# Tuning an antibody against Phytoplasma GrpE

The target is GrpE, a nucleotide exchange factor from Phytoplasma. The site spans a helical stretch and a group of strands and loops, mixing hydrophobic and charged side chains.

Target sequence: MNKLKLQLEQQKKEFDEQILKNQAELINFKKRSKQQNIQDVKYASMNFIGDLLMPLEQLEKVLEYSTDNELLKKYLSGFRMIQQQIQNVLQTEGVEEIKALDKIFDPALHHAIETISDRKKPNKTNLKVLQKGYLYKEKILRPAMVQVNEWSDENGKN

Starting antibody Fv: VH: QVQLQQSGPEDVKPGASVKISCKASGYSVTSGFYFWNWVKQSPGKGLEWLAHIFSGEITYYNPSLKSRATLTVDKSSSTVYLELRSLTSEDSSVYYCARTDTRGGSFGMDYWGQGTTVTVSS VL: DIVMTQTPSSLPVSLGDQASISCRSSQSLSKSIVQSYLEWYLQKPGQSPKLLIYKVSNRASGVPDRFSGSGSGTDFTLKISRVEAEDLGIYYCFQYHVGRSTFGAGTKLELK

The predicted pose of the binder on its target:
Amino acid sequence: MNKLKLQLEQQKKEFDEQILKNQAELINFKKRSKQQNIQDVKYASMNFIGDLLMPLEQLEKVLEYSTDNELLKKYLSGFRMIQQQIQNVLQTEGVEEIKALDKIFDPALHHAIETISDRKKPNKTNLKVLQKGYLYKEKILRPAMVQVNEWSDENGKN
Amino acid sequence: QVQLQQSGPEDVKPGASVKISCKASGYSVTSGFYFWNWVKQSPGKGLEWLAHIFSGEITYYNPSLKSRATLTVDKSSSTVYLELRSLTSEDSSVYYCARTDTRGGSFGMDYWGQGTTVTVSS
Amino acid sequence: DIVMTQTPSSLPVSLGDQASISCRSSQSLSKSIVQSYLEWYLQKPGQSPKLLIYKVSNRASGVPDRFSGSGSGTDFTLKISRVEAEDLGIYYCFQYHVGRSTFGAGTKLELK
């Protein structure tokens, strides 16, 4: 009976088991890497779109200007058409405005910059949108910046 | 890269005013993406949030400041200012500026200045 | 005003220990629907504070996964699974509330 032969067979078995474990770990790593790459590609434009929001908001403010000058009205109308085309491109890419005005405050979508306590208005509700929020596909580009109405009854129940 | 560079130390008398600067090189201080905060740390004590400014316009002040503080911005120099008036020895502290980035829904003070020491002595 | 009470004030540890730091608010941070974000900061000697955790449990960029935050209501915890020398310093909890935000008094994490 050869004790060295049994030891060699056991070492071979342990080596083969380690090879299988290493192969499984490699497969799992490749799977995680592929999923991460899919997410990276899906959201590759997110930073660019986020940076674009500020100049587009400034353009929107300019285009809200009201005037009696007929020539200026015509130019503003033309630029409003261009603005709408840009908004359509963003929407097709997956950019959506967070509708916050008159909604119940939602900390997943909204950020309160101001609070008031007006019992004549709905509780826990956004009364003003101070800056629009946006989603890009399934992620938040920027929460909506809102004024929230929050009050409590005198007994601490709300 | 966000780099917040604060103005140097201030040695002043009681009743004086100081104006501390915080330069946010590479970022617009009027951007709707950032809050600019000020935080005080007294010697041997913890941190106290003082104030912030959002979008260059919307300010909130800790009542402990007793209306003695004003936050302003200078867009052209990318600088936020904290002015403190009617100083007392209790105002002797280190004053930090800190940025809050609202993009992606994160809301921590993620970058800080090096601090500005203010010493009020008679 | 929301008072943030941290315990312990000093936490002596050996390197490799698990550490746990508690922060308790004087009123529930979930009672108001206005965001009351709970954050954790580390200040090392001679340095500015650094953000570790935002919104109770989210690690800031570059923060190792040995840091974890948890809690709700009035009770919040920061855990360090294996303390390293670079983790020593003073830890502050912080609550954000619109127009008024407060820090805890701090917890010093130090070697035994």
């Amino acid at each position: 009976m050869n004790k060295l032969k049994l030891q060699l067979e056991q070492q071979k078995k342990e080596f083969d088991e380690q090879i299988l474990k290493n192969q499984a770990e490699l497969i799992n790593f490749k799977k995680r890497s592929k999923q991460q790459n899919i997410q990276d590609v899906k959201y590759a434009s997110m930073n660019f779109i986020g940076d674009l929001l500020m100049p587009l908001e400034q353009l929107e403010k300019v285009l809200e200007y009201s005037t009696d000058n007929e020539l200026l009205k015509k130019y503003l109308s033309g630029f409003r058409m261009i603005q709408q085309q840009i908004q359509n491109v963003l929407q097709t890419e997956g950019v959506e405005e967070i509708k916050a005005l008159d909604k119940i405050f939602d900390p997943a979508l909204h950020h309160a910059i101001e609070t008031i306590s007006d019992r004549k208005k709905p509780n826990k509700t956004n009364l003003k949108v101070l800056q629009k929020g946006y989603l890009y596909k399934e992620k938040i580009l920027r929460p909506a910046m809102v004024q929230v109405n929050e009050w409590s009854d005198e007994n601490g129940k709300n | 890269q966000v780099q917040l560079q604060q103005s140097g130390p201030e040695d002043v008398k009681p009743g004086a005013s100081v104006k501390i600067s915080c330069k946010a090189s590479g970022y617009s201080v009027t951007s709707g993406f950032y809050f600019w905060n000020w935080v005080k740390q007294s010697p041997g004590k913890g941190l106290e949030w003082l104030a912030h400014i959002f979008s260059g316009e919307i300010t909130y002040y800790n009542p402990s400041l007793k209306s003695r503080a004003t936050l302003t911005v200078d867009k052209s120099s990318s600088t936020v200012y904290l002015e403190l008036r009617s100083l007392t020895s209790e105002d002797s502290s280190v004053y930090y500026c800190a940025r809050t980035d609202t993009r992606g829904g994160s809301f921590g003070m993620d970058y800080w200045g090096q601090g500005t020491t203010v010493t009020v002595s008679s | 005003d929301i008072v943030m009470t941290q315990t312990p004030s000093s936490l002596p540890v050996s390197l490799g220990d698990q550490a746990s730091i508690s922060c308790r608010s004087s009123q529930s941070l979930s009672k108001s629907i206005v965001q009351s974000y709970l954050e954790w900061y580390l200040q090392k000697p001679g340095q500015s504070p650094k953000l570790l955790i935002y919104k109770v449990s989210n690690r800031a960029s570059g923060v190792p996964d040995r840091f974890s935050g948890s809690g709700s209501g009035t009770d919040f915890t920061l855990k360090i699974s294996r303390v390293e020398a670079e983790d020593l310093g003073i830890y502050y909890c912080f609550q954000y509330h619109v127009g008024r935000s407060t820090f805890g008094a701090g917890t010093k994490l130090e070697l035994k």

Numbering is sequential along each chain. Antibody residues are marked heavy-chain or light-chain, and all others are GrpE's. The structures are models, so every effect on binding is a prediction, not a measurement. Each variant is built on the running best and compared with it.

## 1. Heavy-chain Phe107Leu

In CDR-H3, this phenylalanine rests against His111 and Pro143. What does leucine do?

Prediction: The variant ranks about level and is set aside. Leucine keeps only the His111 contact, suggesting that the ring is dispensable.

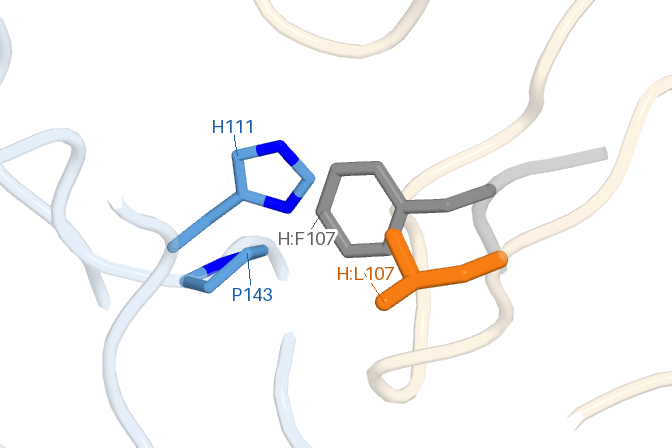
Heavy-chain Phe107Leu with His111 and Pro143; close-ups show old side chains gray, new ones orange and target residues blue. Only one of the repeated predictions is pictured each time, with dashes for its possible hydrogen bonds; some don't hold up in repeat predictions, and the text doesn't count them.

## 2. Heavy-chain Ile58Lys

This CDR-H2 isoleucine lies against Leu130. How does a positive charge fare?

Prediction: A gain is predicted, and this becomes the running best. Lysine only grazes Glu114 and Leu130, while heavy-chain Tyr60 gains a hydrogen bond to Glu114. Attraction to that acidic residue may help.

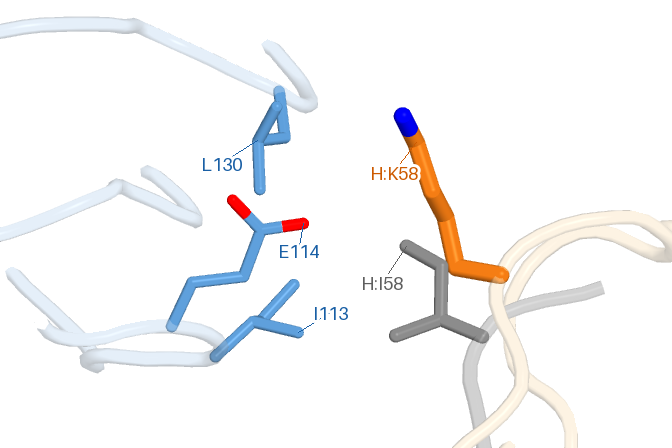
Heavy-chain Ile58Lys with Ile113, Glu114 and Leu130.

## 3. Heavy-chain Tyr60Asn

This CDR-H2 tyrosine contacts Ile113 and Glu114, hydrogen-bonding to the latter. What happens with asparagine?

Prediction: The computed effect is neutral, so tyrosine stays. Asparagine merely brushes Ile113, implying that the hydrogen bond adds little.

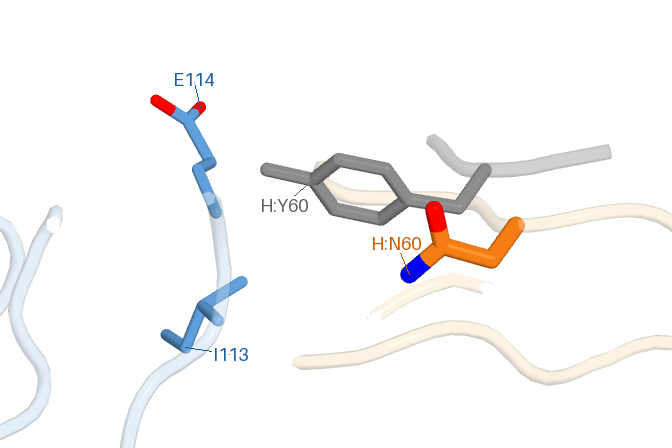
Heavy-chain Tyr60Asn with Ile113 and Glu114.

## 4. Heavy-chain Ser28Thr

This CDR-H1 serine sits against Met54. Does an added methyl matter?

Prediction: The ranking holds steady, and serine remains. Threonine also meets Met54, so either small side chain seems to fit.

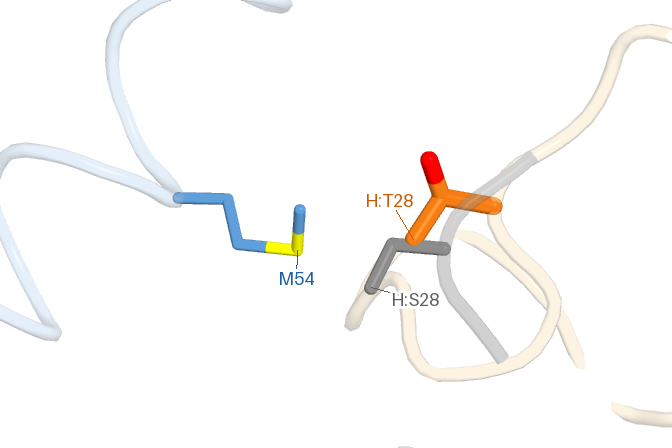
Heavy-chain Ser28Thr with Met54.

## 5. Heavy-chain Lys58Ser

The lysine lightly touches Glu114 and Leu130. How does serine compare?

Prediction: It ranks worse and is dropped. Serine has no lasting contact, and heavy-chain Tyr60 loses its bond to Glu114. Since both uncharged residues trail lysine, charge probably matters.

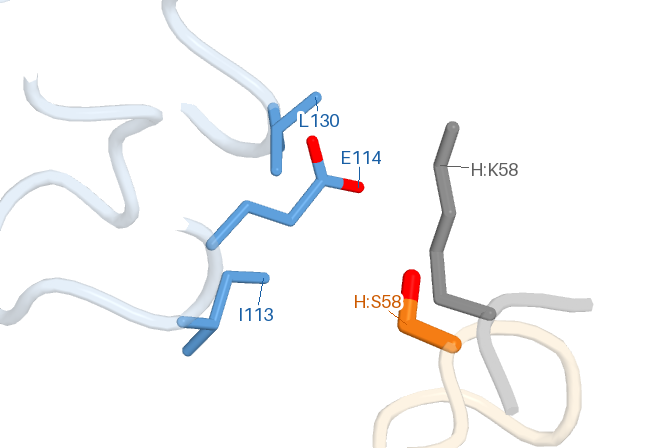
Heavy-chain Lys58Ser with Ile113, Glu114 and Leu130.

## 6. Heavy-chain Ser28Asn, Gly32Asn and Arg103Ser

In CDR-H1, the serine contacts Met54 and the glycine skims Gln131 and Arg142. The CDR-H3 arginine forms a salt bridge with Asp51. What follows from replacing them together?

Prediction: The predicted loss is large, and the variant is discarded. No reliable binding arrangement emerges. Removing the salt bridge may contribute, but no substitution can be singled out.

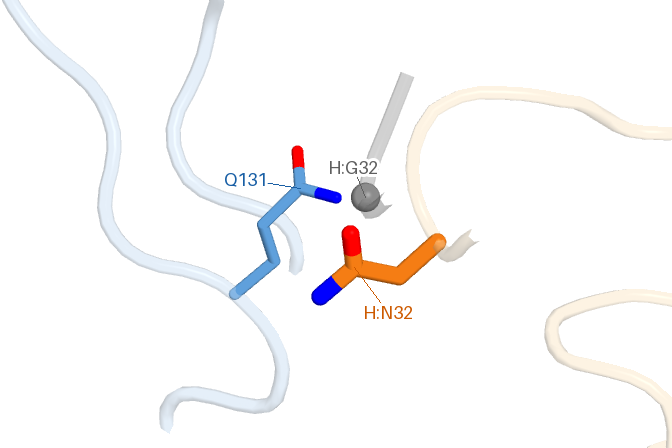
Heavy-chain Gly32Asn with Gln131.

## 7. Heavy-chain Thr102Ile

This CDR-H3 threonine leans on Met145. What does isoleucine change?

Prediction: The substitution is computed to be favorable, giving a new running best. Isoleucine keeps that contact, and its nonpolar surface probably suits methionine better. Light-chain Tyr96 gains a hydrogen bond to His111, while heavy-chain Tyr60 loses its bond to Glu114.

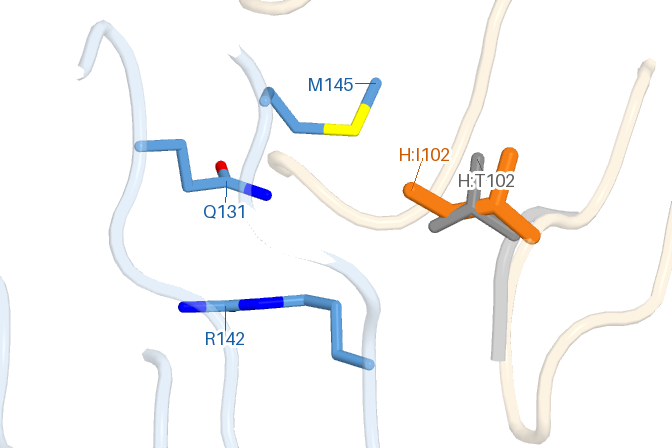
Heavy-chain Thr102Ile with Gln131, Arg142 and Met145.

## 8. Heavy-chain Tyr60Asn

The tyrosine now has no stable target contact. How does asparagine fare here?

Prediction: The ranking is essentially unchanged, and tyrosine stays. Asparagine hydrogen-bonds to the Ile113 backbone, perhaps only replacing a bond to water.

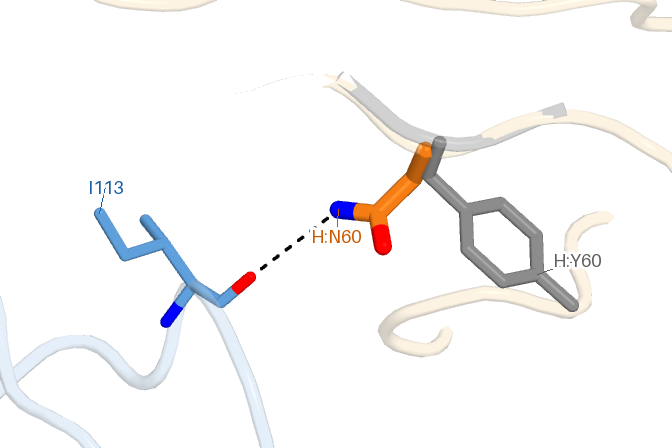
Heavy-chain Tyr60Asn with Ile113.

## 9. Heavy-chain Val29Ile and Phe35Tyr, light-chain Ile33Asn

In CDR-H1, the valine has no regular target partner and the phenylalanine contacts Met145. The CDR-L1 isoleucine nestles against Phe105, Lys124 and Glu150, its backbone hydrogen-bonding to Glu150. What does this combination do?

Prediction: It is predicted to diminish binding sharply and is dropped. Heavy-chain Ile29 finds no partner, heavy-chain Tyr35 hydrogen-bonds to His111, and light-chain Asn33 only grazes Glu150. Lost light-chain packing is a possible cause, though not isolated here.

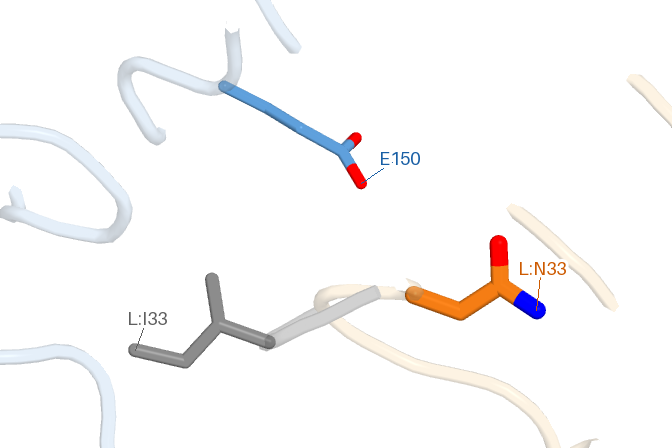
Light-chain Ile33Asn with Glu150, the old binder overlaid on the new pose.

## 10. Heavy-chain Phe35Tyr and Tyr60Asn, light-chain Ile33Asn

The phenylalanine meets Met145, the tyrosine lacks a steady partner, and the isoleucine contacts Phe105, Lys124 and Glu150. How does this set rank?

Prediction: It ranks worse and is not kept. The new residues hydrogen-bond to His111, the Ile113 backbone and Lys124, respectively. These bonds may not repay light-chain position 33's lost Phe105 contact and backbone bond to Glu150.

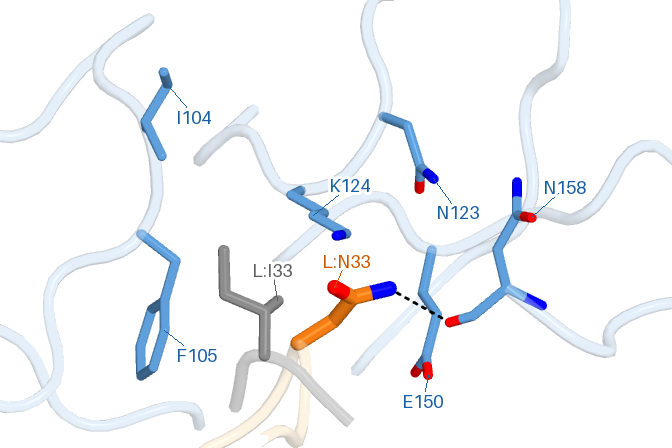
Light-chain Ile33Asn with Phe105, Lys124 and Glu150.

## 11. Light-chain Ile33Asn

The isoleucine lies against Phe105, Lys124 and Glu150. What does asparagine do alone?

Prediction: The predicted effect is strongly negative, so isoleucine remains. Asparagine holds no contact, and light-chain Ser32 loses its hydrogen bond to Glu150. In this background, the hydrophobic side chain appears to steady the loop.

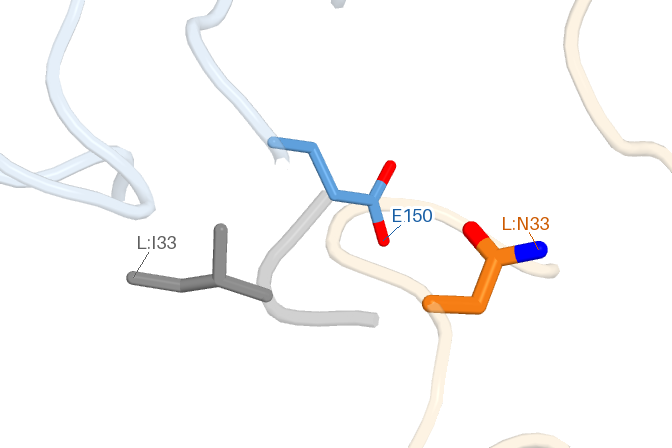
Light-chain Ile33Asn with Glu150, the old binder superimposed on the new pose.

## 12. Heavy-chain Gly104Ala

This CDR-H3 glycine forms a backbone-to-backbone hydrogen bond with Leu141. What does a methyl group change?

Prediction: Alanine is computed to be unfavorable and is rejected. The bond disappears, perhaps because it needs a close approach or backbone shape that glycine allows.

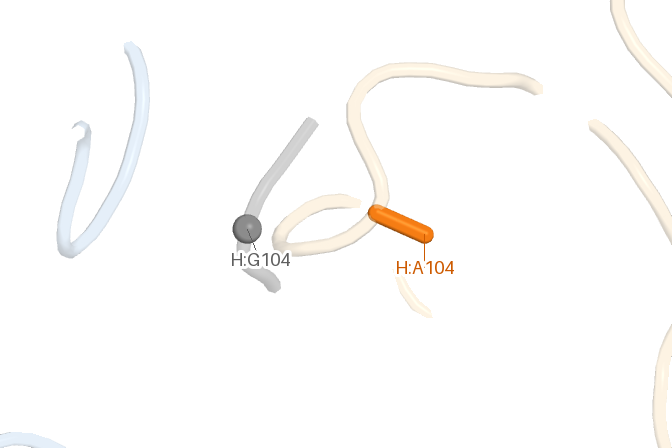
Heavy-chain Gly104Ala, the old binder overlaid on the new pose, with no target residue near enough to draw.

## 13. Heavy-chain Phe35Tyr and Asp101Asn, light-chain Arg100Thr

The phenylalanine contacts Met145, while the CDR-H3 aspartate and CDR-L3 arginine have no steady target partners. What is their joint replacement worth?

Prediction: It is predicted to boost binding and becomes the running best. Heavy-chain Tyr35 keeps Met145 and hydrogen-bonds to His111, while the other new residues make no lasting contact. That bond may help, but so may removing the charges, and the credit cannot be divided.

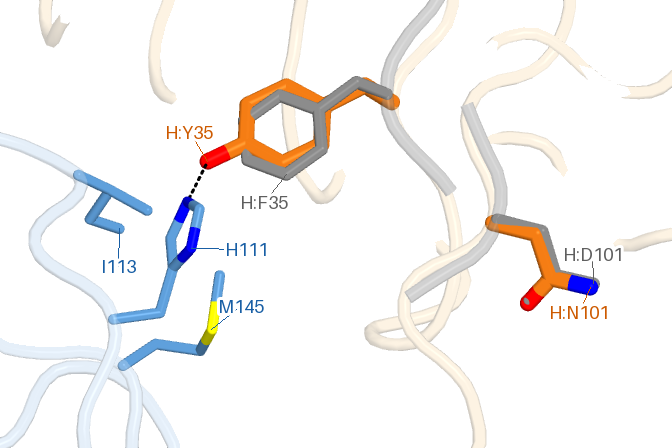
Heavy-chain Phe35Tyr and Asp101Asn with His111, Ile113 and Met145.

## 14. Light-chain Ile33Asn

Here the isoleucine contacts Phe105 and Lys124, its backbone bonding to Glu150. How does asparagine fare in this background?

Prediction: It ranks about the same and is not adopted. Asparagine again holds no contact, while heavy-chain Tyr35 and His52 gain packing on Ile113. The cost seems to depend on background, and the contacts do not clearly explain why.

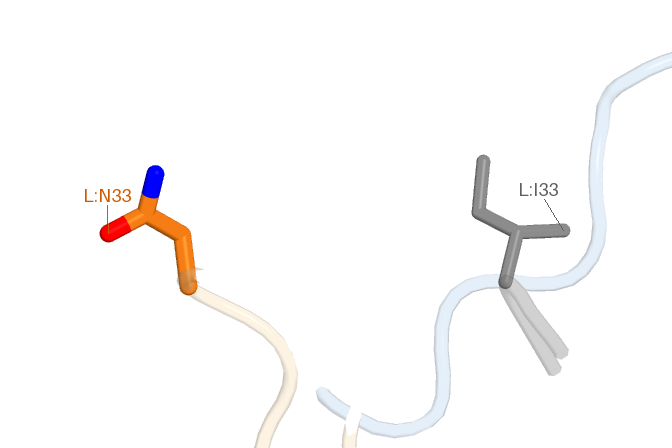
Light-chain Ile33Asn, the old binder overlaid on the new pose, with no target residue within drawing range.

## 15. Heavy-chain Tyr60Asn

The tyrosine now hydrogen-bonds to the Ile113 backbone. What happens on shortening it?

Prediction: Neither gain nor loss is predicted, and tyrosine stays. Asparagine only skims Ile113, again suggesting a tolerant position.

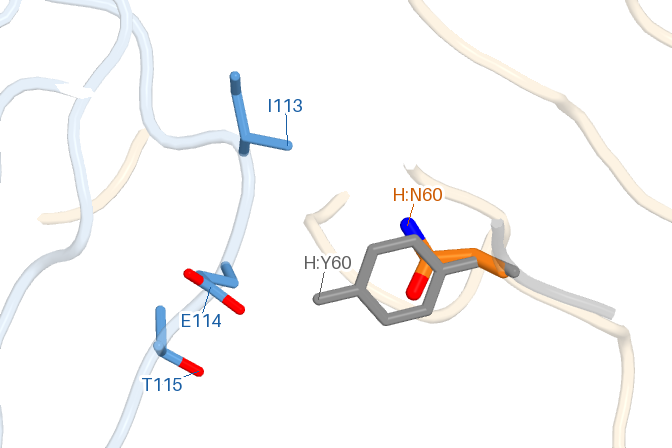
Heavy-chain Tyr60Asn with Ile113, Glu114 and Thr115.

## 16. Heavy-chain Phe107Leu

The phenylalanine now rests only on His111. How does leucine compare?

Prediction: The computed effect is neutral, and phenylalanine remains. Leucine makes just glancing contact with His111, but heavy-chain Tyr35 gains packing there and may compensate.

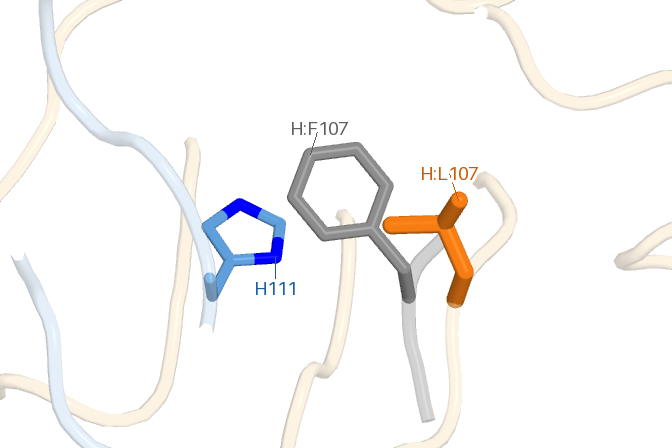
Heavy-chain Phe107Leu with His111.

## 17. Heavy-chain Arg103Lys

The arginine forms a salt bridge with Asp51. What does another positive side chain do?

Prediction: A loss is predicted, so arginine stays. Lysine keeps the bridge, but heavy-chain Tyr35 loses Met145, and light-chain Gln35 loses its His111 contact and its bond to the Ala112 backbone. Arginine's longer reach and broader charged group may seat the antibody better.

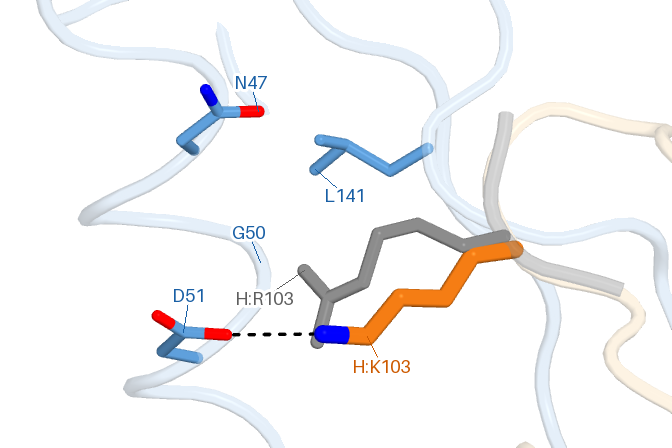
Heavy-chain Arg103Lys with Asn47, Gly50, Asp51 and Leu141.

## The resulting design

Variant 13 is the overall best, carrying heavy-chain Phe35Tyr, Ile58Lys, Asp101Asn and Thr102Ile, plus light-chain Arg100Thr. Its predicted gain over the start is large, and its interface is modeled with moderate confidence.

Final sequence: VH: QVQLQQSGPEDVKPGASVKISCKASGYSVTSGFYYWNWVKQSPGKGLEWLAHIFSGEKTYYNPSLKSRATLTVDKSSSTVYLELRSLTSEDSSVYYCARTNIRGGSFGMDYWGQGTTVTVSS VL: DIVMTQTPSSLPVSLGDQASISCRSSQSLSKSIVQSYLEWYLQKPGQSPKLLIYKVSNRASGVPDRFSGSGSGTDFTLKISRVEAEDLGIYYCFQYHVGTSTFGAGTKLELK

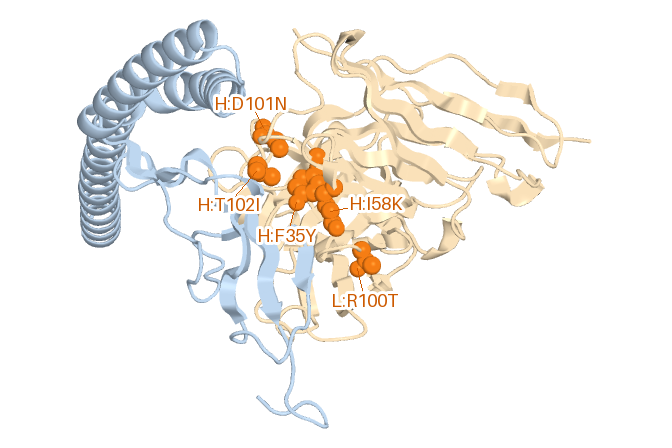
The final complex, with GrpE pale blue, the antibody pale orange and side chains that differ from the start as orange spheres.

## What GrpE wants from a binder

The predictions favor positive side chains facing the site's acids: heavy-chain Arg103 at Asp51, and heavy-chain Lys58, which forms a salt bridge with Glu114 in the final model. They also favor hydrophobic heavy-chain Ile102 against Met145 and Pro143, and heavy-chain Gly104 for backbone pairing with Leu141.

His111 is ringed by hydrogen-bonding tyrosines, heavy-chain Tyr35 and light-chain Tyr37 and Tyr96, though their individual worth is untested. Light-chain Ile33 is the safer choice beside Phe105 and Lys124, since asparagine ranges from neutral to very costly.

Heavy-chain Ser28Thr, Tyr60Asn and Phe107Leu are tolerated without predicted benefit. The models argue against heavy-chain Lys58Ser, Gly104Ala and even the charge-preserving Arg103Lys.